The chemical problem at this site was to satisfy exposed strand backbone, which needs hydrogen-bond partners, while covering the nonpolar side chains around it. The target was the lasso peptide biosynthesis PqqD family chaperone of Paenibacillus rhizovicinus, and the binder was an 89-residue minibinder. All structures and binding effects described here were computed, not measured.

Target sequence: MSAERFHVKDRIVRSNELLASDMNGEKVLMSVKNGKYYNLGTIGGRIWELIERPASMERIVETLLEEFSVDESACLAQVTAFMTHLHRESLVQRFDVDSE

Starting binder sequence: SSSEEEILEEIRKIIANFPPEAQEILLYFVEGFLEFREFIEENGGEENGEFRVFEFPVAELDEEEREILIEAWKLLAKKFGYEVFEKNN

The starting binder paired its first strand with target Gly35, Tyr37 and Asn39, and its second with target Leu18 and Ala20. Its helices covered target Leu19, Met23, Val28, Met30, Val32 and Tyr37. Each step mutated the baseline, meaning the best binder so far.

The first step combined F36I, N48P and G49F. Helical Phe36 had rested on target Val28, Tyr37 and Asn39, while loop residues Asn48 and Gly49 had no steady contacts. The outcome was a more stable predicted complex, which became the baseline. Ile36 lost Asn39 and Pro48 only grazed the target, but Phe49 reached target Ile43, Ile47, Gln78, Val79 and Phe82. Covering that largely hydrophobic helical patch plausibly helped, though no mutation was isolated.

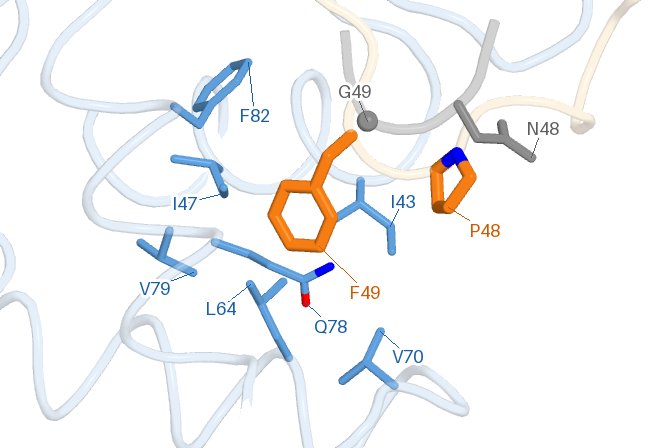
G49F and N48P near target Ile43, Ile47, Val79 and Phe82, with old side chains gray, new ones orange and target residues blue. Dashes in these pictures mark polar contacts in a single prediction; only those that persist from model to model count as bonds in the text.

Next came E41L, V53R and V84N. Val53, on the first strand, had contacted target Lys36 and Tyr38; Glu41 had brushed target Asn24, and Val84 target Leu19 and Ala20. Upon these mutations, the modelled complex formed far less readily. Arg53 made a salt bridge to target Glu89 but brought positive charge beside Lys36, a possible cost. The other two remained peripheral.

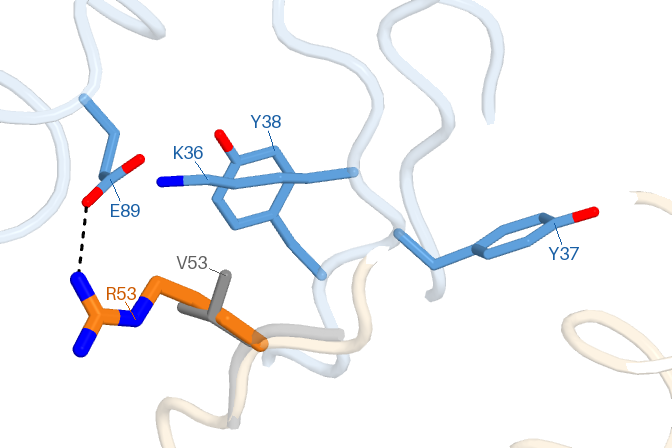
V53R with target Lys36, Tyr38 and Glu89.

P48E, E50Q and F51Q altered the loop before the first strand. Pro48 had skimmed target Ile43 and Gly44, Glu50 had lain against target Asn39 to Gly41, and Phe51 against target Tyr38, Leu40, Phe82, His85, Leu86 and Glu89. Per the model, they probably impaired recognition. Gln50 loosened, and Gln51 hydrogen-bonded to His85 but left Tyr38, Leu86 and Glu89. The new bond may not have repaid the lost packing.

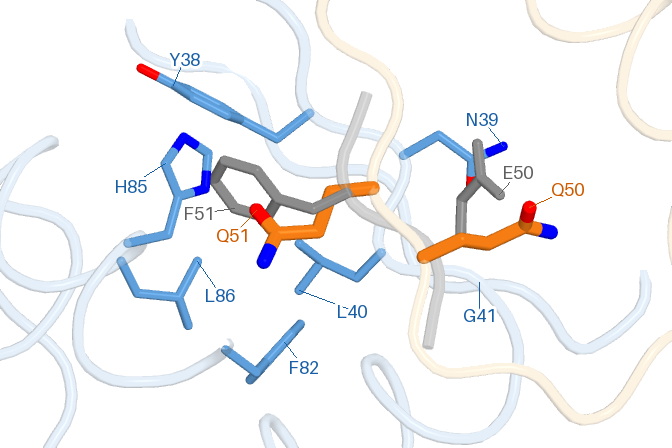
F51Q and E50Q with target Tyr38, Leu40, Phe82 and His85.

The following step examined N43K, F49L and V58G. Asn43 had no steady contact, Phe49 occupied the helical patch, and loop residue Val58 touched target Val32 and Gly35. Predicted binding was diminished. Lys43 stayed clear and Leu49 kept the ring's partners, while Gly58 nearly lost contact and binder Glu50 slipped away. Either a smaller side chain at 49 or a looser loop at 58 could have contributed.

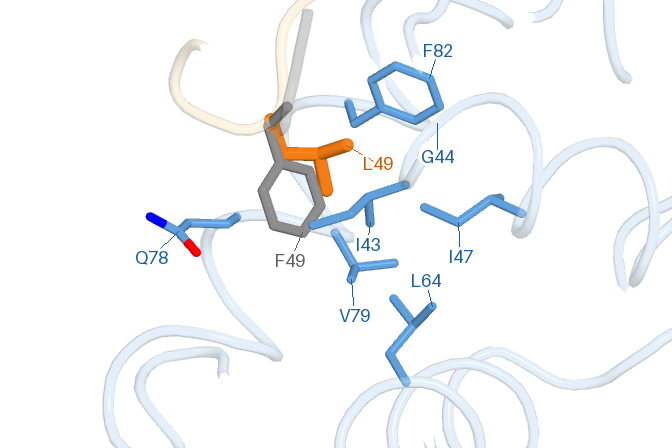
F49L with target Ile43, Ile47, Val79 and Phe82.

F29I, V53I and K87I followed. Helical Phe29 had packed against target Met30 and Tyr37, with a backbone hydrogen bond to the latter. Val53 had touched target Lys36 and Tyr38, and second-strand Lys87 had a salt bridge to target Glu17. The computed effect on binding was strongly unfavorable. Ile53 kept its partners, and Ile87 exchanged the salt bridge for packing and backbone bonds to target Glu17 and Leu18. Ile29 scarcely reached Tyr37, making the lost ring a reasonable suspect.

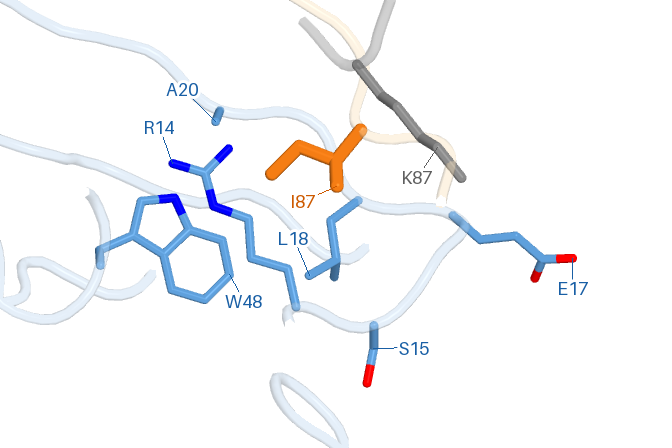
K87I with target Arg14, Glu17, Leu18 and Trp48.

I40F and F85R were then paired. Helical Ile40 had contacted target Met23, Glu26 and Asn39; second-strand Phe85 had shared a backbone bond with target Ala20 and covered it and Ser21. The outcome was a greatly destabilized predicted complex. The binder could not be placed reliably, so crowding at 40 or an ill-suited charge at 85 remained guesses.

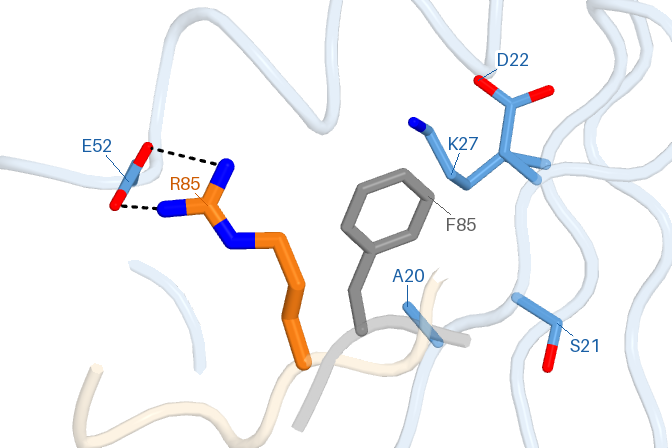
F85R with target Ala20, Ser21 and Asp22.

F54V and W73F changed two aromatics. First-strand Phe54 had paired with and packed against target Tyr37, and helical Trp73 had spanned target Leu19, Ser21, Met23, Val28, Met30 and Tyr37. With both, the complex was predicted to form more readily, and this became the baseline. Val54 kept its interactions, while Phe73 gave up Met23 and Val28. Binder Phe33 regained Tyr37, Lys74 reached Leu19, and Glu83 added a backbone bond to target Asp22. Smaller side chains perhaps let the surfaces settle together.

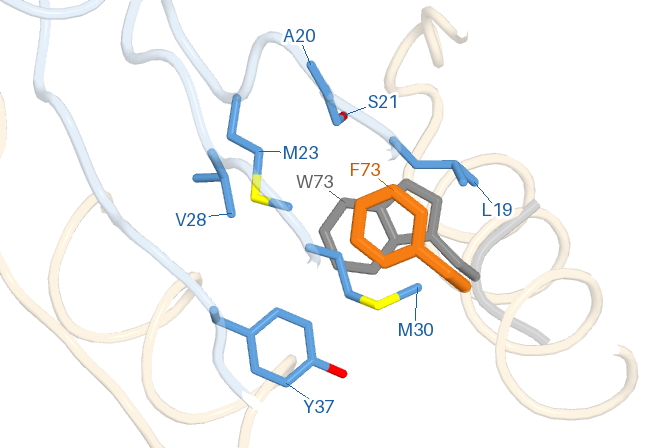
W73F with target Leu19, Ser21, Met30 and Tyr37.

E83D and K87S lay around the second strand. Glu83 had hydrogen-bonded through its backbone to target Ser21 and Asp22, and Lys87 by now only grazed target Glu17 and Leu18. Per the model, recognition was probably left intact, and the baseline stood. Ser87 bonded to the backbones of target Ser15 and Leu18, but Asp83 lost the Asp22 bond and binder Phe85 lost packing. These changes may have cancelled.

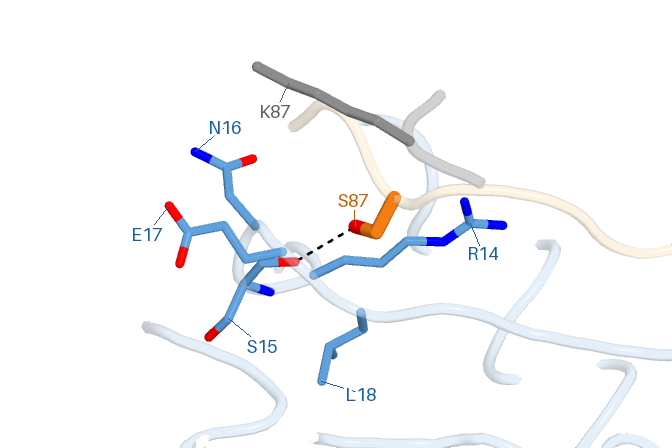
K87S with target Ser15, Glu17 and Leu18.

Another step examined I40Y, F51I and F73A. Ile40 had touched target Met23, Glu26 and Asn39, Phe51 the surface around target Leu40, and Phe73 target Leu19, Ser21, Met30 and Tyr37. Modelled binding was sharply diminished. Ile51 kept its partners, whereas Tyr40 held only Glu26 and Ala73 hardly reached the target. A gap left by the ring at 73 was a likely contributor.

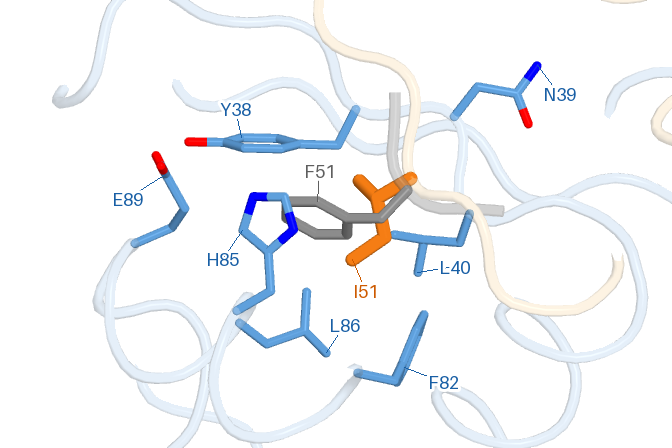
F51I with target Tyr38, Leu40, Phe82 and Leu86.

F29W, F51H and R52K came next. Phe29 had covered target Met30 and Tyr37, Phe51 target Tyr38, Leu40, Phe82, His85 and Leu86, and Arg52 had paired with target Asn39. The predicted effect on binding was unfavorable. Trp29 extended to target Gly35 and Lys36, but His51 retained only Leu40, adding a hydrogen bond to its backbone, and Lys52 lost its pairing. The start of the strand appeared to have shifted.

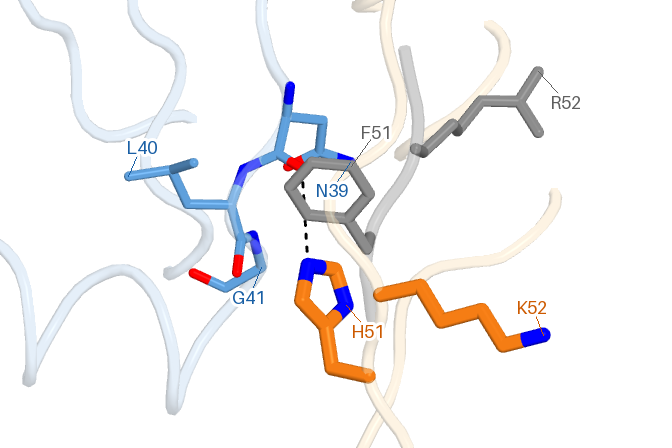
F51H and R52K with target Asn39, Leu40 and Gly41, the old binder overlaid on the new pose.

K87S was then combined with A72I. Lys87 had lightly touched target Glu17 and Leu18, and helical Ala72 had no steady contact. The outcome was a stabilized modelled complex, carried forward as the baseline. Ser87 hydrogen-bonded to the backbone of target Ser15 and paired with Glu17 and Leu18, apparently securing the strand's end. Ile72 stayed off the target. Since K87S with E83D had been neutral, the serine could not take sole credit.

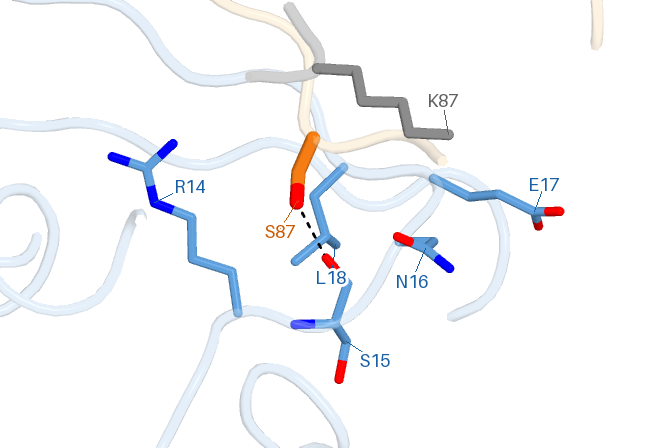
K87S with target Ser15, Asn16, Glu17 and Leu18.

F33G and S87P replaced helical Phe33, which had packed against target Met23 and Tyr37, and Ser87, which had bonded to target Ser15, Glu17 and Leu18. Upon this change, the predicted complex formed much less readily. Gly33 kept only a faint touch on Tyr37, and Pro87 lost the hydrogen bonds. Both were plausible causes, since glycine offers no side chain and proline no backbone NH.

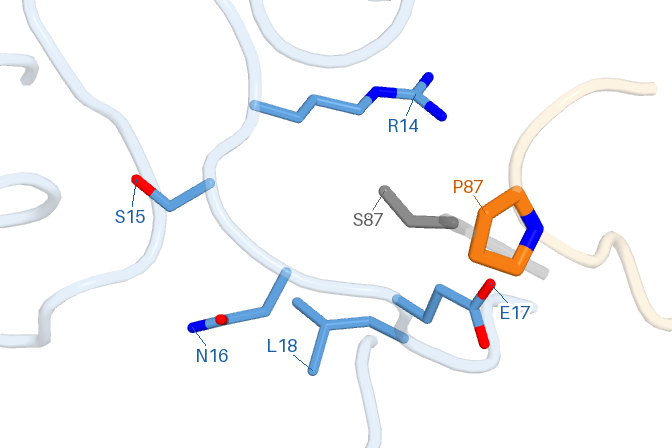
S87P with target Ser15, Glu17 and Leu18.

E50M and F56L flanked the first strand. Glu50 had skimmed target Asn39, Leu40 and Phe82, while Phe56 had paired with target Gly35 and covered it, Met30, Lys36 and Tyr37. Per the model, the pair probably impaired recognition. Met50 packed against Asn39, and Leu56 kept the backbone bond but lost Met30 and Lys36, suggesting that it lacked the ring's reach.

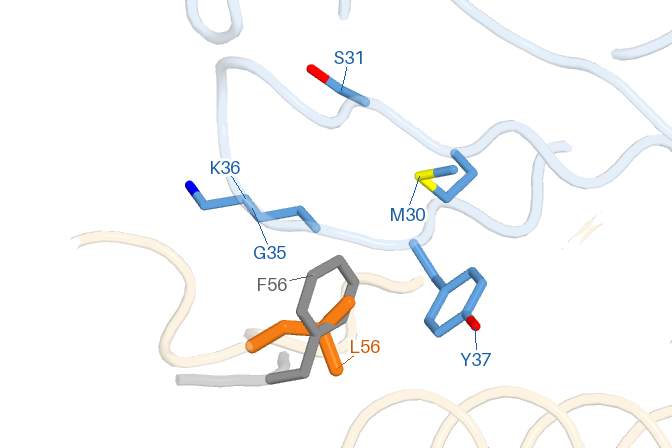
F56L with target Met30, Gly35, Lys36 and Tyr37.

G32I and Y82I were examined next. Helical Gly32 had just reached target Tyr37, and loop residue Tyr82 had rested on target Met23. Predicted binding was essentially unaffected, so neither was kept. Ile32 packed against Tyr37, and Ile82 against Met23 and target Ser21. However, binder Val54 lost its Tyr37 packing and Glu83 its Ser21 bond, so contacts seemed merely redistributed.

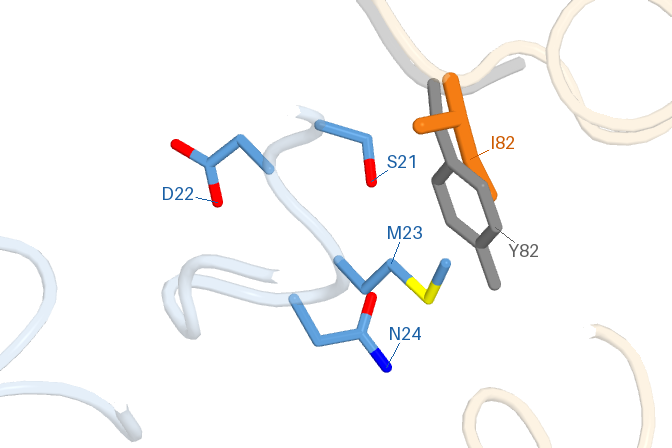
Y82I with target Ser21, Asp22 and Met23.

In E50D and L69P, the old Glu50 had been marginal near target Asn39, Leu40 and Phe82, and Leu69 had packed against target Val32. The computed effect on binding was unfavorable. Asp50 remained marginal, while Pro69 only brushed Val32 and target Met30. Proline probably strained the binder's third helix as well as reducing hydrophobic cover.

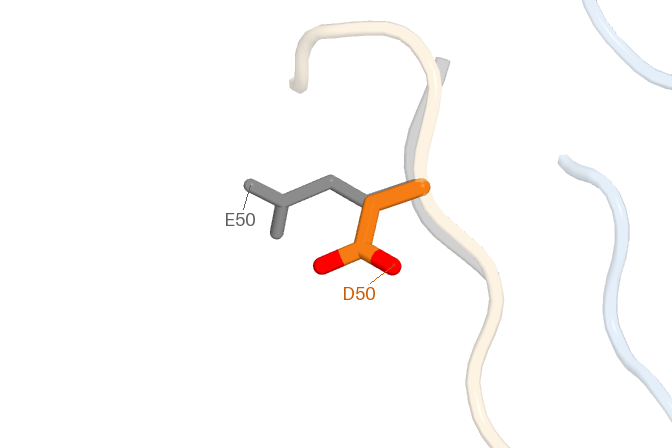
E50D, with no target residue close enough to be drawn.

I40H, F51T and E55N were made together. Ile40 had contacted target Met23, Glu26 and Asn39, Phe51 the surface around target Leu40, and first-strand Glu55 target Lys36. The outcome left the predicted complex about as stable, and the baseline was retained. His40 and Asn55 barely made contact, and Thr51 kept target Tyr38, Leu40 and His85. Binder Ile36 gained Tyr38 and Asn39, perhaps compensating. Evidently the model did not require a ring at 51.

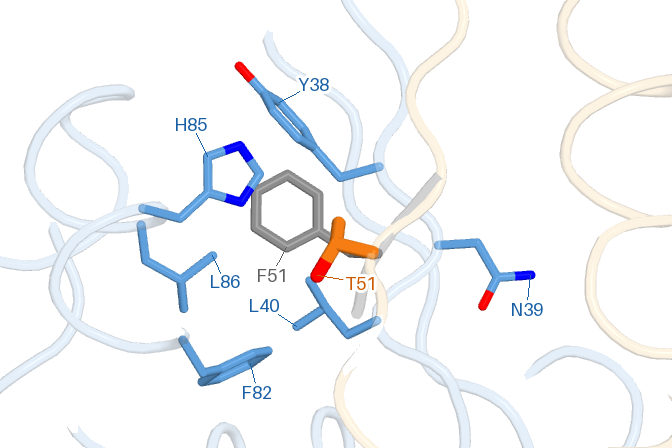
F51T with target Tyr38, Leu40, Phe82 and His85.

E41K was paired with F56L. Glu41 had brushed target Asn24, and Phe56 had covered target Met30 and Gly35 to Tyr37. Upon these mutations, the modelled complex formed less readily. Lys41 stayed peripheral, and Leu56 again lost Met30. A second decline with a different companion mutation pointed toward the leucine.

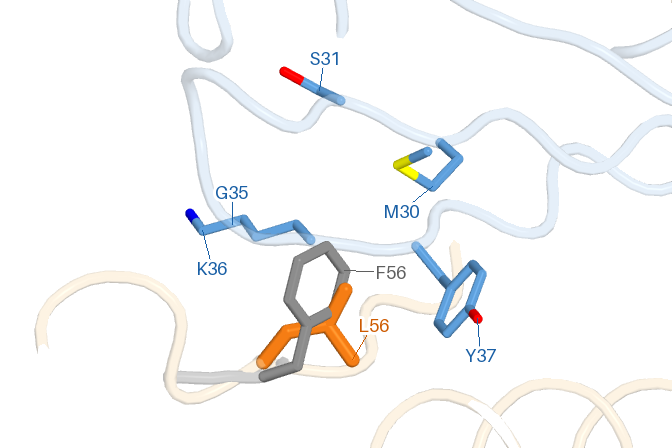
F56L with target Met30, Gly35, Lys36 and Tyr37.

R52K and F56S changed both ends of the first strand, where Arg52 had paired with target Asn39, and Phe56 with target Gly35 while covering Met30 to one side. Per the model, recognition was probably severely impaired. Both backbone pairings survived, but Ser56 lost all of the ring's packing. Strand pairing apparently could not replace hydrophobic cover here.

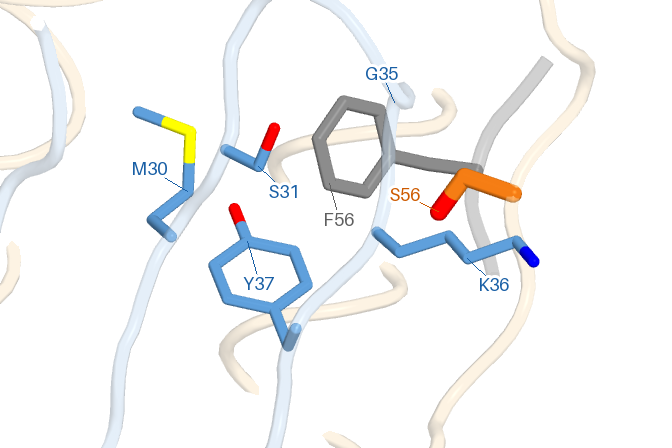
F56S with target Met30, Gly35, Lys36 and Tyr37.

The best design overall was the baseline reached with A72I and K87S, which also carried F36I, N48P, G49F, F54V and W73F. It was predicted to bind far better than the start, with a confidently modelled interface.

Final binder sequence: SSSEEEILEEIRKIIANFPPEAQEILLYFVEGFLEIREFIEENGGEEPFEFRVVEFPVAELDEEEREILIEIFKLLAKKFGYEVFESNN

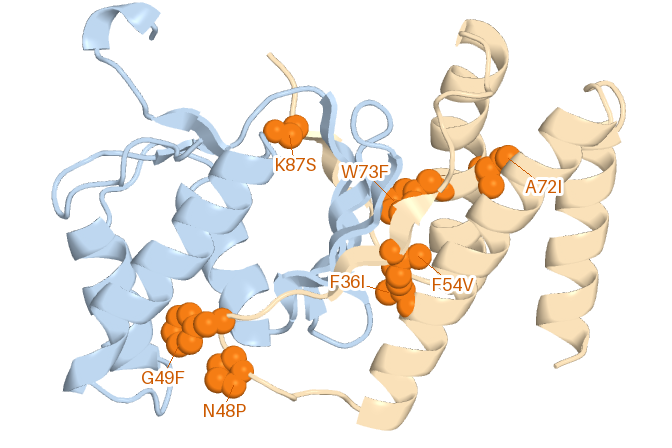
The whole final complex, with the target pale blue, the binder pale orange and side chains that differ from the start as orange spheres.

Because mutations came in groups, preferences at single positions remained inferences. The predictions favored backbone pairing along both target strands: binder 52, 54 and 56 with target Asn39, Tyr37 and Gly35, and binder 83, 85 and 87 with target Asp22, Ala20, Leu18 and Glu17. Serine suited position 87 by also reaching the target's Ser15 backbone.

Between those strands, they favored phenylalanine at binder 29, 33, 56 and 73 over target Leu19, Met23, Met30 and Tyr37, with the clearest evidence at 56. Smaller branched residues served at 36 and 54, and Phe49 suited the helical patch around target Ile43 and Val79. Position 51 tolerated threonine in one combination, although glutamine and histidine appeared in weaker predicted complexes. The predictions argued against stripping those central rings, placing proline at 69 or 87, putting aromatics at 40, and introducing arginine at 85 or at 53, beside target Lys36.